# Redesigning a minibinder against a DUF3883 protein

Our target is a DUF3883 domain-containing protein from Caulobacteraceae, possibly a single domain of it. The site spans helices and loops, mixing charged and hydrophobic side chains.

Here is the target: MKPIDLITSRRVHLARFSNRSGAEGERTAALIQSDWTERPRGAALAGLLAALKRDGVILKASSFDALATPSPLDYIDQERLRSQLALTTFIEIKTANQPRVKPGFAGFFFALTEAEIQAANQLGERHRVALFNKLTGELLLTSVPEILSRSRSTNWQVSVQL

And here is our starting minibinder, with 83 residues and two helices: GVKELVEELIRLTRKYARLFLERLESIAEQYERGKELGKSKEEIIAVVKDDLEEAQRRLKEYIEVLSGLIEFIIEEAEREAAQ

Computed backbone of the complex, before any changes:
């Protein structure tokens, strides 16, 4: 596909979903450009997290936004779900919306939470970070180790409530 | 060009149709498997309902993208005809 046609396709995706303000609209735009499925809700989410826990993986729902699966997950059959999750990639989406972010996401400043880092530690290659440019529609699939290896600076912050 | 944009429209239509049908097939399989596993009717309905509502949201989003691309292609074709 020629670069202009790719850019045009991304602009159509952006136009349809970026007018839905907030983080949900941005995640929807990224999801519709991919083959990924949205993190489930309600009982399905609880079942998914419980299935992971039975295999020794303890995740917070906030550590991922989407799933890349070979086939749709079976939320009614817990044993099949467990086997499917072993083949599933858990994806966190980080959205850039500033013009200064260059192709390949040079200059993108964003946060990784403790939950996301813990998910990456537990899942290894089954955890990915998708960088999404809201202005251009560029999507780059990367990982916490790759992000940390190419970072120019990092800051740690602890927030407390007494 | 217009030709490449129509090819993209076809590609997206095939992709969205495949994704939607796969989800519907999965929902039907989950309904039957729930009965085979002895799940209560209420348990099966809760999962299937949530899946169908999500499938409906996705279908609406697919249609919005396809419609928007069609509008863009029409504009581009009009631009080329004016040259």
């Amino acid at each position: 596909m020629k670069p202009i046609d790719l850019i045009t396709s991304r602009r159509v995706h952006l136009a349809r979903f970026s007018n839905r303000s907030g983080a949900e609209g941005e995640r929807t735009a990224a999801l519709i450009q991919s083959d990924w499925t949205e993190r489930p809700r309600g009982a399905a989410l609880a079942g998914l997290l419980a299935a992971l826990k039975r295999d020794g993986v303890i995740l917070k729902a906030s550590s991922f936004d989407a799933l890349a699966t070979p086939s749709p997950l079976d939320y009614i059959d817990q044993e099949r779900l467990r086997s499917q999750l072993a083949l599933t990639t858990f994806i966190e989406i980080k959205t850039a919306n500033q013009p200064r972010v260059k192709p390949g996401f040079a200059g993108f400043f964003f946060a990784l939470t403790e939950a996301e880092i813990q998910a990456a530690n537990q899942l290894g290659e089954r955890h990915r970070v998708a960088l999404f440019n809201k202005l251009t529609g560029e999507l780059l699939l990367t990982s916490v180790p790759e992000i940390l290896s190419r970072s120019r600076s990092t800051n740690w912050q602890v927030s407390v409530q007494l | 060009g217009v030709k490449e944009l129509v090819e993209e429209l076809i590609r997206l239509t095939r992709k969205y149709a495949r994704l939607f049908l796969e989800r519907l097939e999965s929902i039907a399989e989950q309904y039957e498997r729930g009965k085979e596993l002895g799940k209560s009717k209420e348990e099966i309905i809760a999962v299937v309902k949530d899946d169908l509502e999500e499938a409906q949201r996705r279908l609406k989003e697919y249609i919005e993208v396809l419609s928007g691309l069609i509008e863009f292609i029409i504009e581009e074709a009009e631009r080329e005809a004016a040259q």

Every structure and binding change here is a model's prediction, not a measurement. Mutations are always in the binder, and each variant builds on the best design so far.

## Leu5→Gln/Glu8→Leu/Glu61→Gln

Leu5→Gln/Glu8→Leu/Glu61→Gln is predicted to destabilize binding. Originally, Leu5 rests against target Thr8, Glu8 hydrogen-bonds to target Ser9, and Glu61 forms a salt bridge with target Arg20. The variant cannot be placed reliably, so we can neither see its contacts nor blame one mutation.

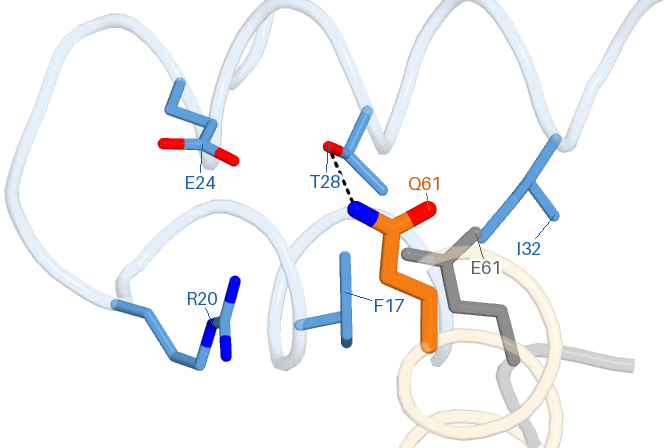
Glu61→Gln is shown with the old side chain gray, the new one orange, and target residues, including Arg20 and Thr28, blue. Only one of the repeated predictions is pictured each time, with dashes for its possible hydrogen bonds; the text follows the consensus of the predictions, so the two can differ.

## Arg33→Ala

With Arg33→Ala, predicted binding deteriorates sharply. Arg33, in the first helix, pairs with target Asp74 and Asp77. Alanine offers neither charge nor reach, which may explain why no convincing complex emerges.

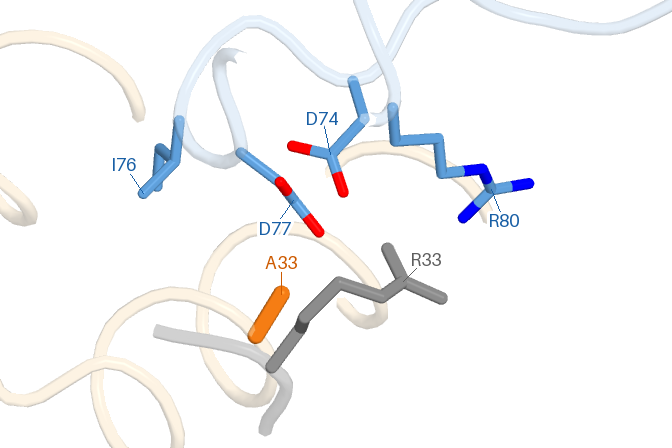
Arg33→Ala appears with target Asp74, Ile76, Asp77 and Arg80.

## Lys39→Met

With Lys39→Met applied, modelled binding is greatly reduced. Lys39, in the binder's loop, leans on target Ile76; afterwards, the binder's placement is uncertain. Methionine could also pack against isoleucine, so that contact doesn't explain the loss.

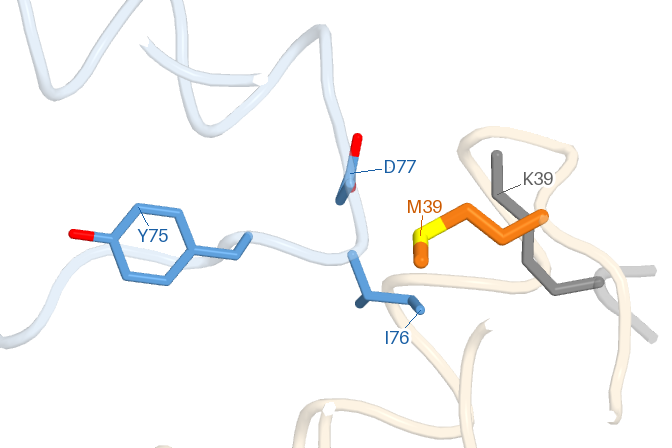
Lys39→Met is overlaid on the earlier pose, beside target Tyr75, Ile76 and Asp77.

## Lys15→Tyr/Arg23→Asp/Val65→Tyr

With Lys15→Tyr/Arg23→Asp/Val65→Tyr installed, we expect a far inferior binder. Beforehand, Lys15 pairs with target Asp35, Arg23 grazes target Thr37 and Pro72, and Val65 sits against target His13 and Phe17. No dependable arrangement survives, perhaps through lost positive charge, added bulk or both.

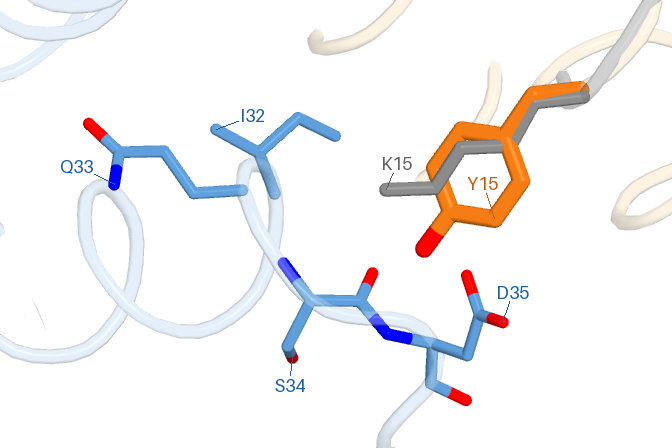
Lys15→Tyr is overlaid on the earlier pose, beside target Ile32 through Asp35.

## Glu54→Met

Glu54→Met is predicted to stabilize binding. Glu54, in the second helix, puts a negative charge near target Glu38. Methionine packs against target Pro40 instead, plausibly trading repulsion for hydrophobic contact. Nearby, Asp50 gains a hydrogen bond to the backbone of target Ala44, and Asp51 meets target Tyr75, although binder Glu64 and Leu69 lose contacts. We carry this mutation forward.

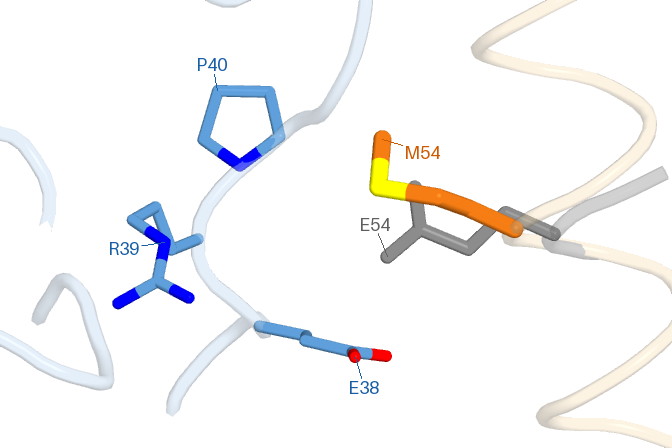
Glu54→Met appears with target Glu38, Arg39 and Pro40.

## Arg57→Gln/Glu71→Tyr

With Arg57→Gln/Glu71→Tyr, predicted binding stays about level with the best design so far. Glutamine removes a like charge beside target Arg41 but also gives up packing there, so the effects may cancel. Tyr71 only brushes target Arg16, where glutamate had no steady partner. We keep neither mutation.

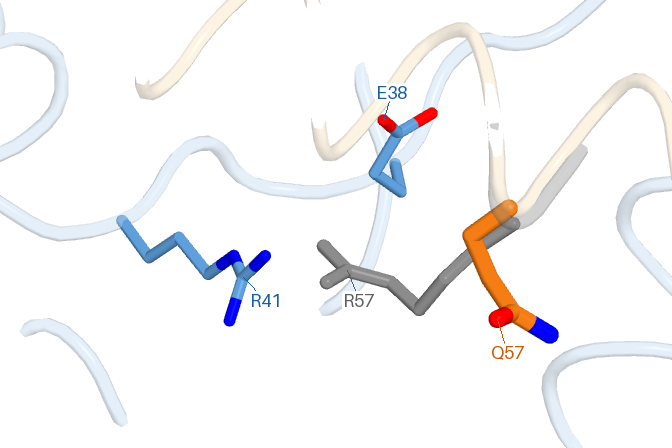
Arg57→Gln appears with target Glu38 and Arg41.

## Ile63→Leu

With Ile63→Leu applied, modelled binding is essentially maintained. Neither side chain at this second-helix position engages the target consistently, and we retain isoleucine.

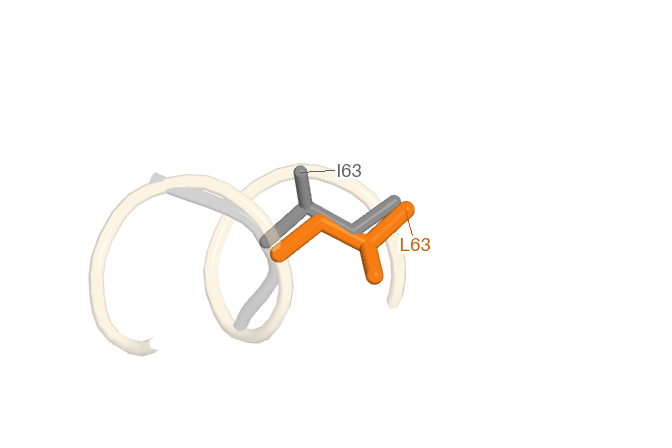
Ile63→Leu is shown with no target residue near enough to draw.

## Glu61→Met

With Glu61→Met installed, we expect a roughly equivalent binder. Glutamate's salt bridge to target Arg20 and hydrogen bond to target Thr28 give way to packing against target Thr28 and Ile32. Those polar contacts seem replaceable, but methionine isn't adopted.

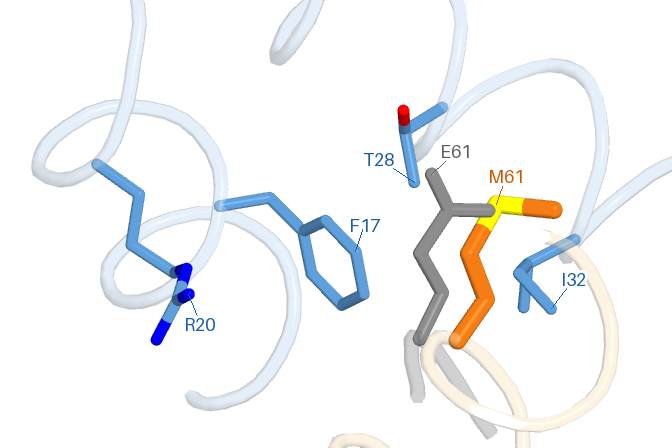
Glu61→Met appears with target Phe17, Arg20, Thr28 and Ile32.

## Ser26→Leu/Arg33→Glu

Ser26→Leu/Arg33→Glu is predicted to be strongly destabilizing for binding. Leucine keeps serine's contact with target Pro72 and adds target Asp74. Arg33 only skims target Asp74 and Asp77 in the best design so far, but glutamate sets a negative charge beside both. Binder Gln30 also loses its hydrogen bond to the backbone of target Leu73. Repulsion and crowding are both plausible causes.

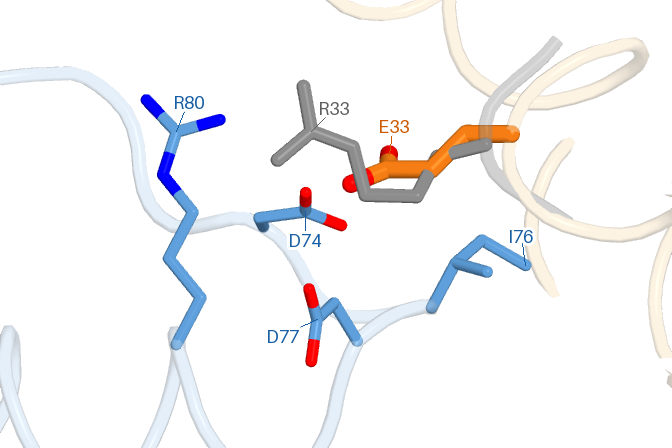
Arg33→Glu appears with target Asp74, Ile76, Asp77 and Arg80.

## Ser26→Tyr/Arg57→Asp

With Ser26→Tyr/Arg57→Asp, computed binding falls steeply. Tyrosine keeps the contact with target Pro72 and hydrogen-bonds to the backbone of target Leu73 and Asp74, while Asp57 turns a like-charge encounter with target Arg41 into a salt bridge. Yet Gln30 loses its hydrogen bond to target Tyr75, and Lys15 its bridge to target Asp35. The new contacts may displace more valuable ones.

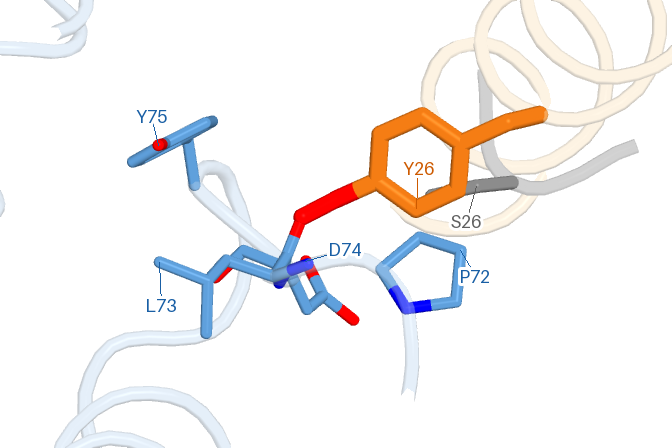
Ser26→Tyr appears with target Pro72 through Tyr75.

## Glu71→Trp

With Glu71→Trp applied, predicted binding is about the same. Neither residue holds a lasting target contact from this spot late in the second helix. Binder Arg57 gains a salt bridge to target Glu38 without evident benefit, and we keep Glu71.

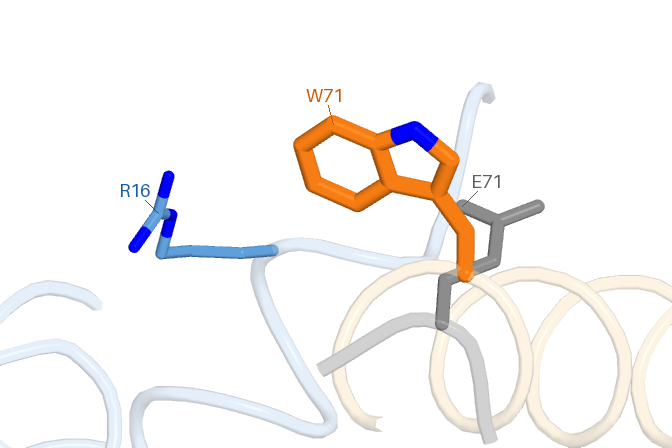
Glu71→Trp appears with target Arg16.

## Leu19→Lys/Asp51→Met/Glu64→Met

With Leu19→Lys/Asp51→Met/Glu64→Met installed, we expect a comparable binder. Lys19 forms a salt bridge with target Asp35, which leucine hardly reached. Position 51 meets target Tyr75 either way, and position 64 stays marginal beside target Phe17. The added bridge brings no net gain in this combination, so we set it aside.

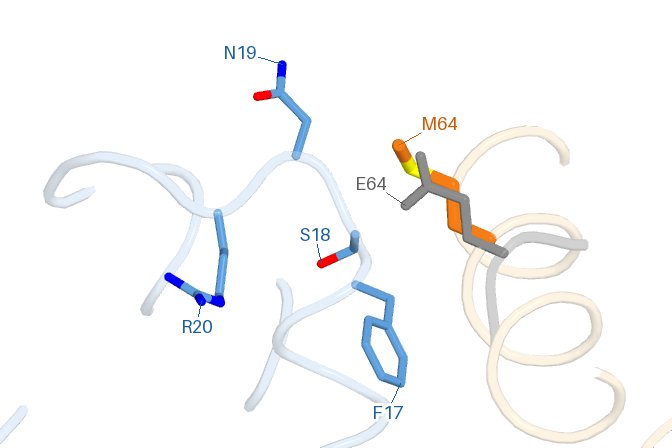
Glu64→Met appears with target Phe17 through Arg20.

## Arg33→Trp

Arg33→Trp is predicted to destabilize binding. Both side chains only graze target Asp74 and Asp77, so direct contact explains little. Taken with alanine and glutamate, this suggests that positive charge matters near this acidic loop, even at a distance.

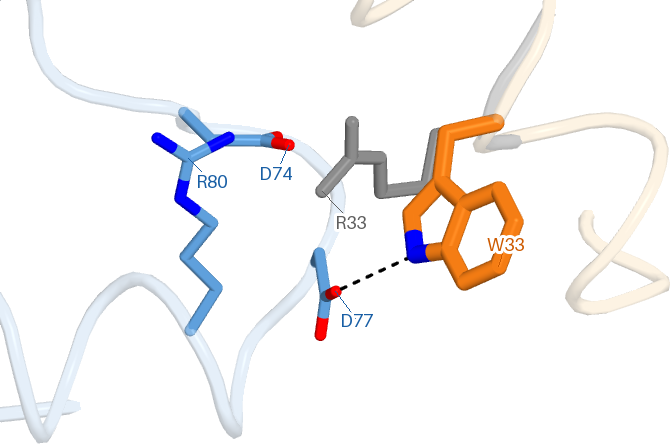
Arg33→Trp appears with target Asp74, Asp77 and Arg80.

## Leu5→Pro/Glu8→Asp/Arg58→Leu

With Leu5→Pro/Glu8→Asp/Arg58→Leu, modelled binding deteriorates badly, leaving no trustworthy complex. Leu5 and Glu8 have no steady target partners in the best design so far, but proline could disrupt their helix. Leucine also cannot reproduce Arg58's salt bridge to target Glu38. We can't separate these effects.

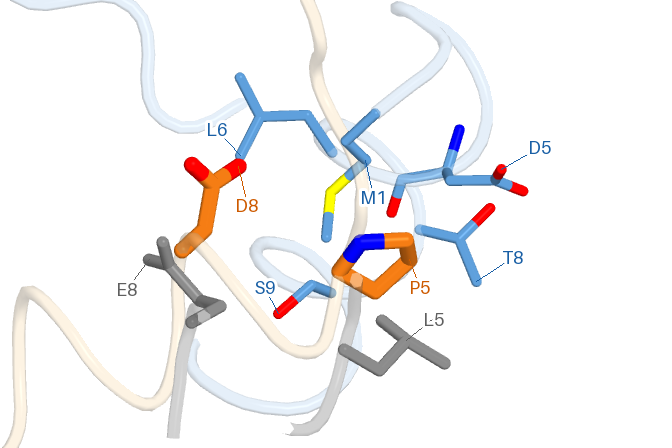
Leu5→Pro/Glu8→Asp is overlaid on the earlier pose, beside target Met1, Thr8 and Ser9.

## Thr13→Ile/Glu61→Gly

With Thr13→Ile/Glu61→Gly applied, predicted binding is enhanced. Position 13, in the first helix, has no consistent target contact before or after. Glycine abandons the bridge to target Arg20 and only skirts target Phe17, Thr28 and Ile32. Elsewhere, binder Glu8, Met54 and Glu64 gain contacts with target Arg10, Tyr75 and Phe17, respectively. Removing a side chain may let the helix settle differently, though Ile13 could also contribute. We carry both forward.

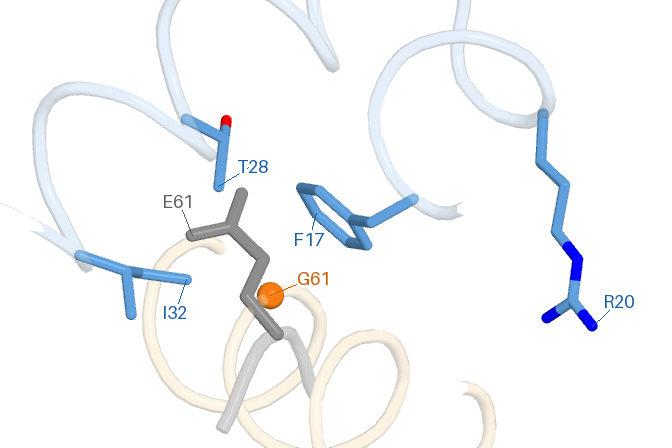
Glu61→Gly appears with target Phe17, Arg20, Thr28 and Ile32.

## Tyr31→Ala/Lys39→Val/Asp51→Met

With Tyr31→Ala/Lys39→Val/Asp51→Met installed, we expect a superior binder. The changes converge on target Ile76. Ala31 brushes it, where tyrosine had no steady contact; Val39 preserves lysine's packing; and Met51 reaches it while retaining target Tyr75. Binder Ile44 joins them, although Met54 and Glu64 lose their recently gained contacts.

A better hydrophobic enclosure seems likely. But Met51 also appeared in a neutral variant, and methionine at 39 fared badly, so shape and context probably matter. We keep all three mutations.

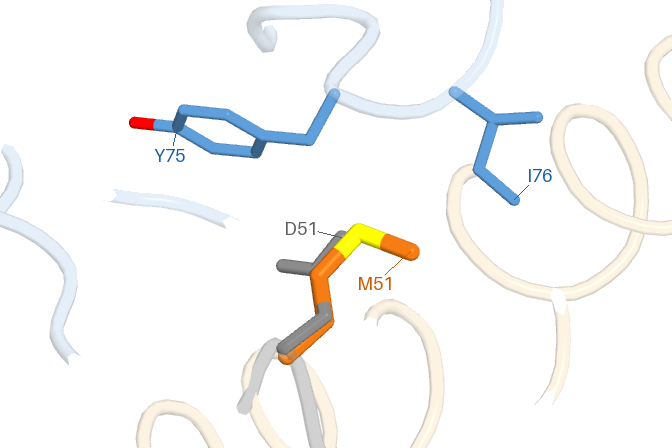
Asp51→Met appears with target Tyr75 and Ile76.

## What this target wants

Our best design overall carries Thr13→Ile/Tyr31→Ala/Lys39→Val/Asp51→Met/Glu54→Met/Glu61→Gly. It is predicted to bind far better than the start, with a confidently modelled interface.

Here is its sequence: GVKELVEELIRLIRKYARLFLERLESIAEQAERGKELGVSKEEIIAVVKDMLEMAQRRLKGYIEVLSGLIEFIIEEAEREAAQ

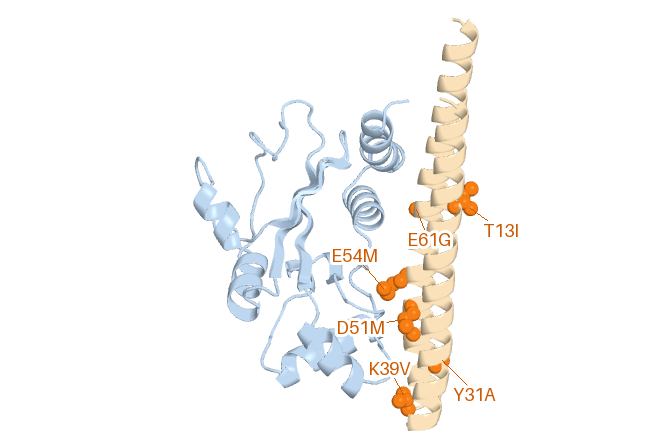
The final complex shows the target in pale blue, the binder in pale orange, and mutated side chains as orange spheres.

The predictions favor hydrophobic side chains at binder positions 39, 44, 47 and 51 around target Ile76, and methionine at 54 against target Pro40, the only improvement isolated to one mutation. Binder Leu12, Tyr16, Tyr62, Val65, Leu69 and Phe72 cover target Leu14, Phe17 and Ile32. Position 61 needs no salt bridge, and glycine there is favored together with Ile13.

They also favor positive residues at binder positions 15, 23, 33 and 58, facing target Asp35, Glu38 and Asp77, with binder Gln30 and Asp50 hydrogen-bonding to the target's backbone.

They argue against glutamate at 54, methionine at 39 and replacing Arg33. More tentatively, because these came in combinations, they disfavor bulky residues at 26 and proline in the first helix.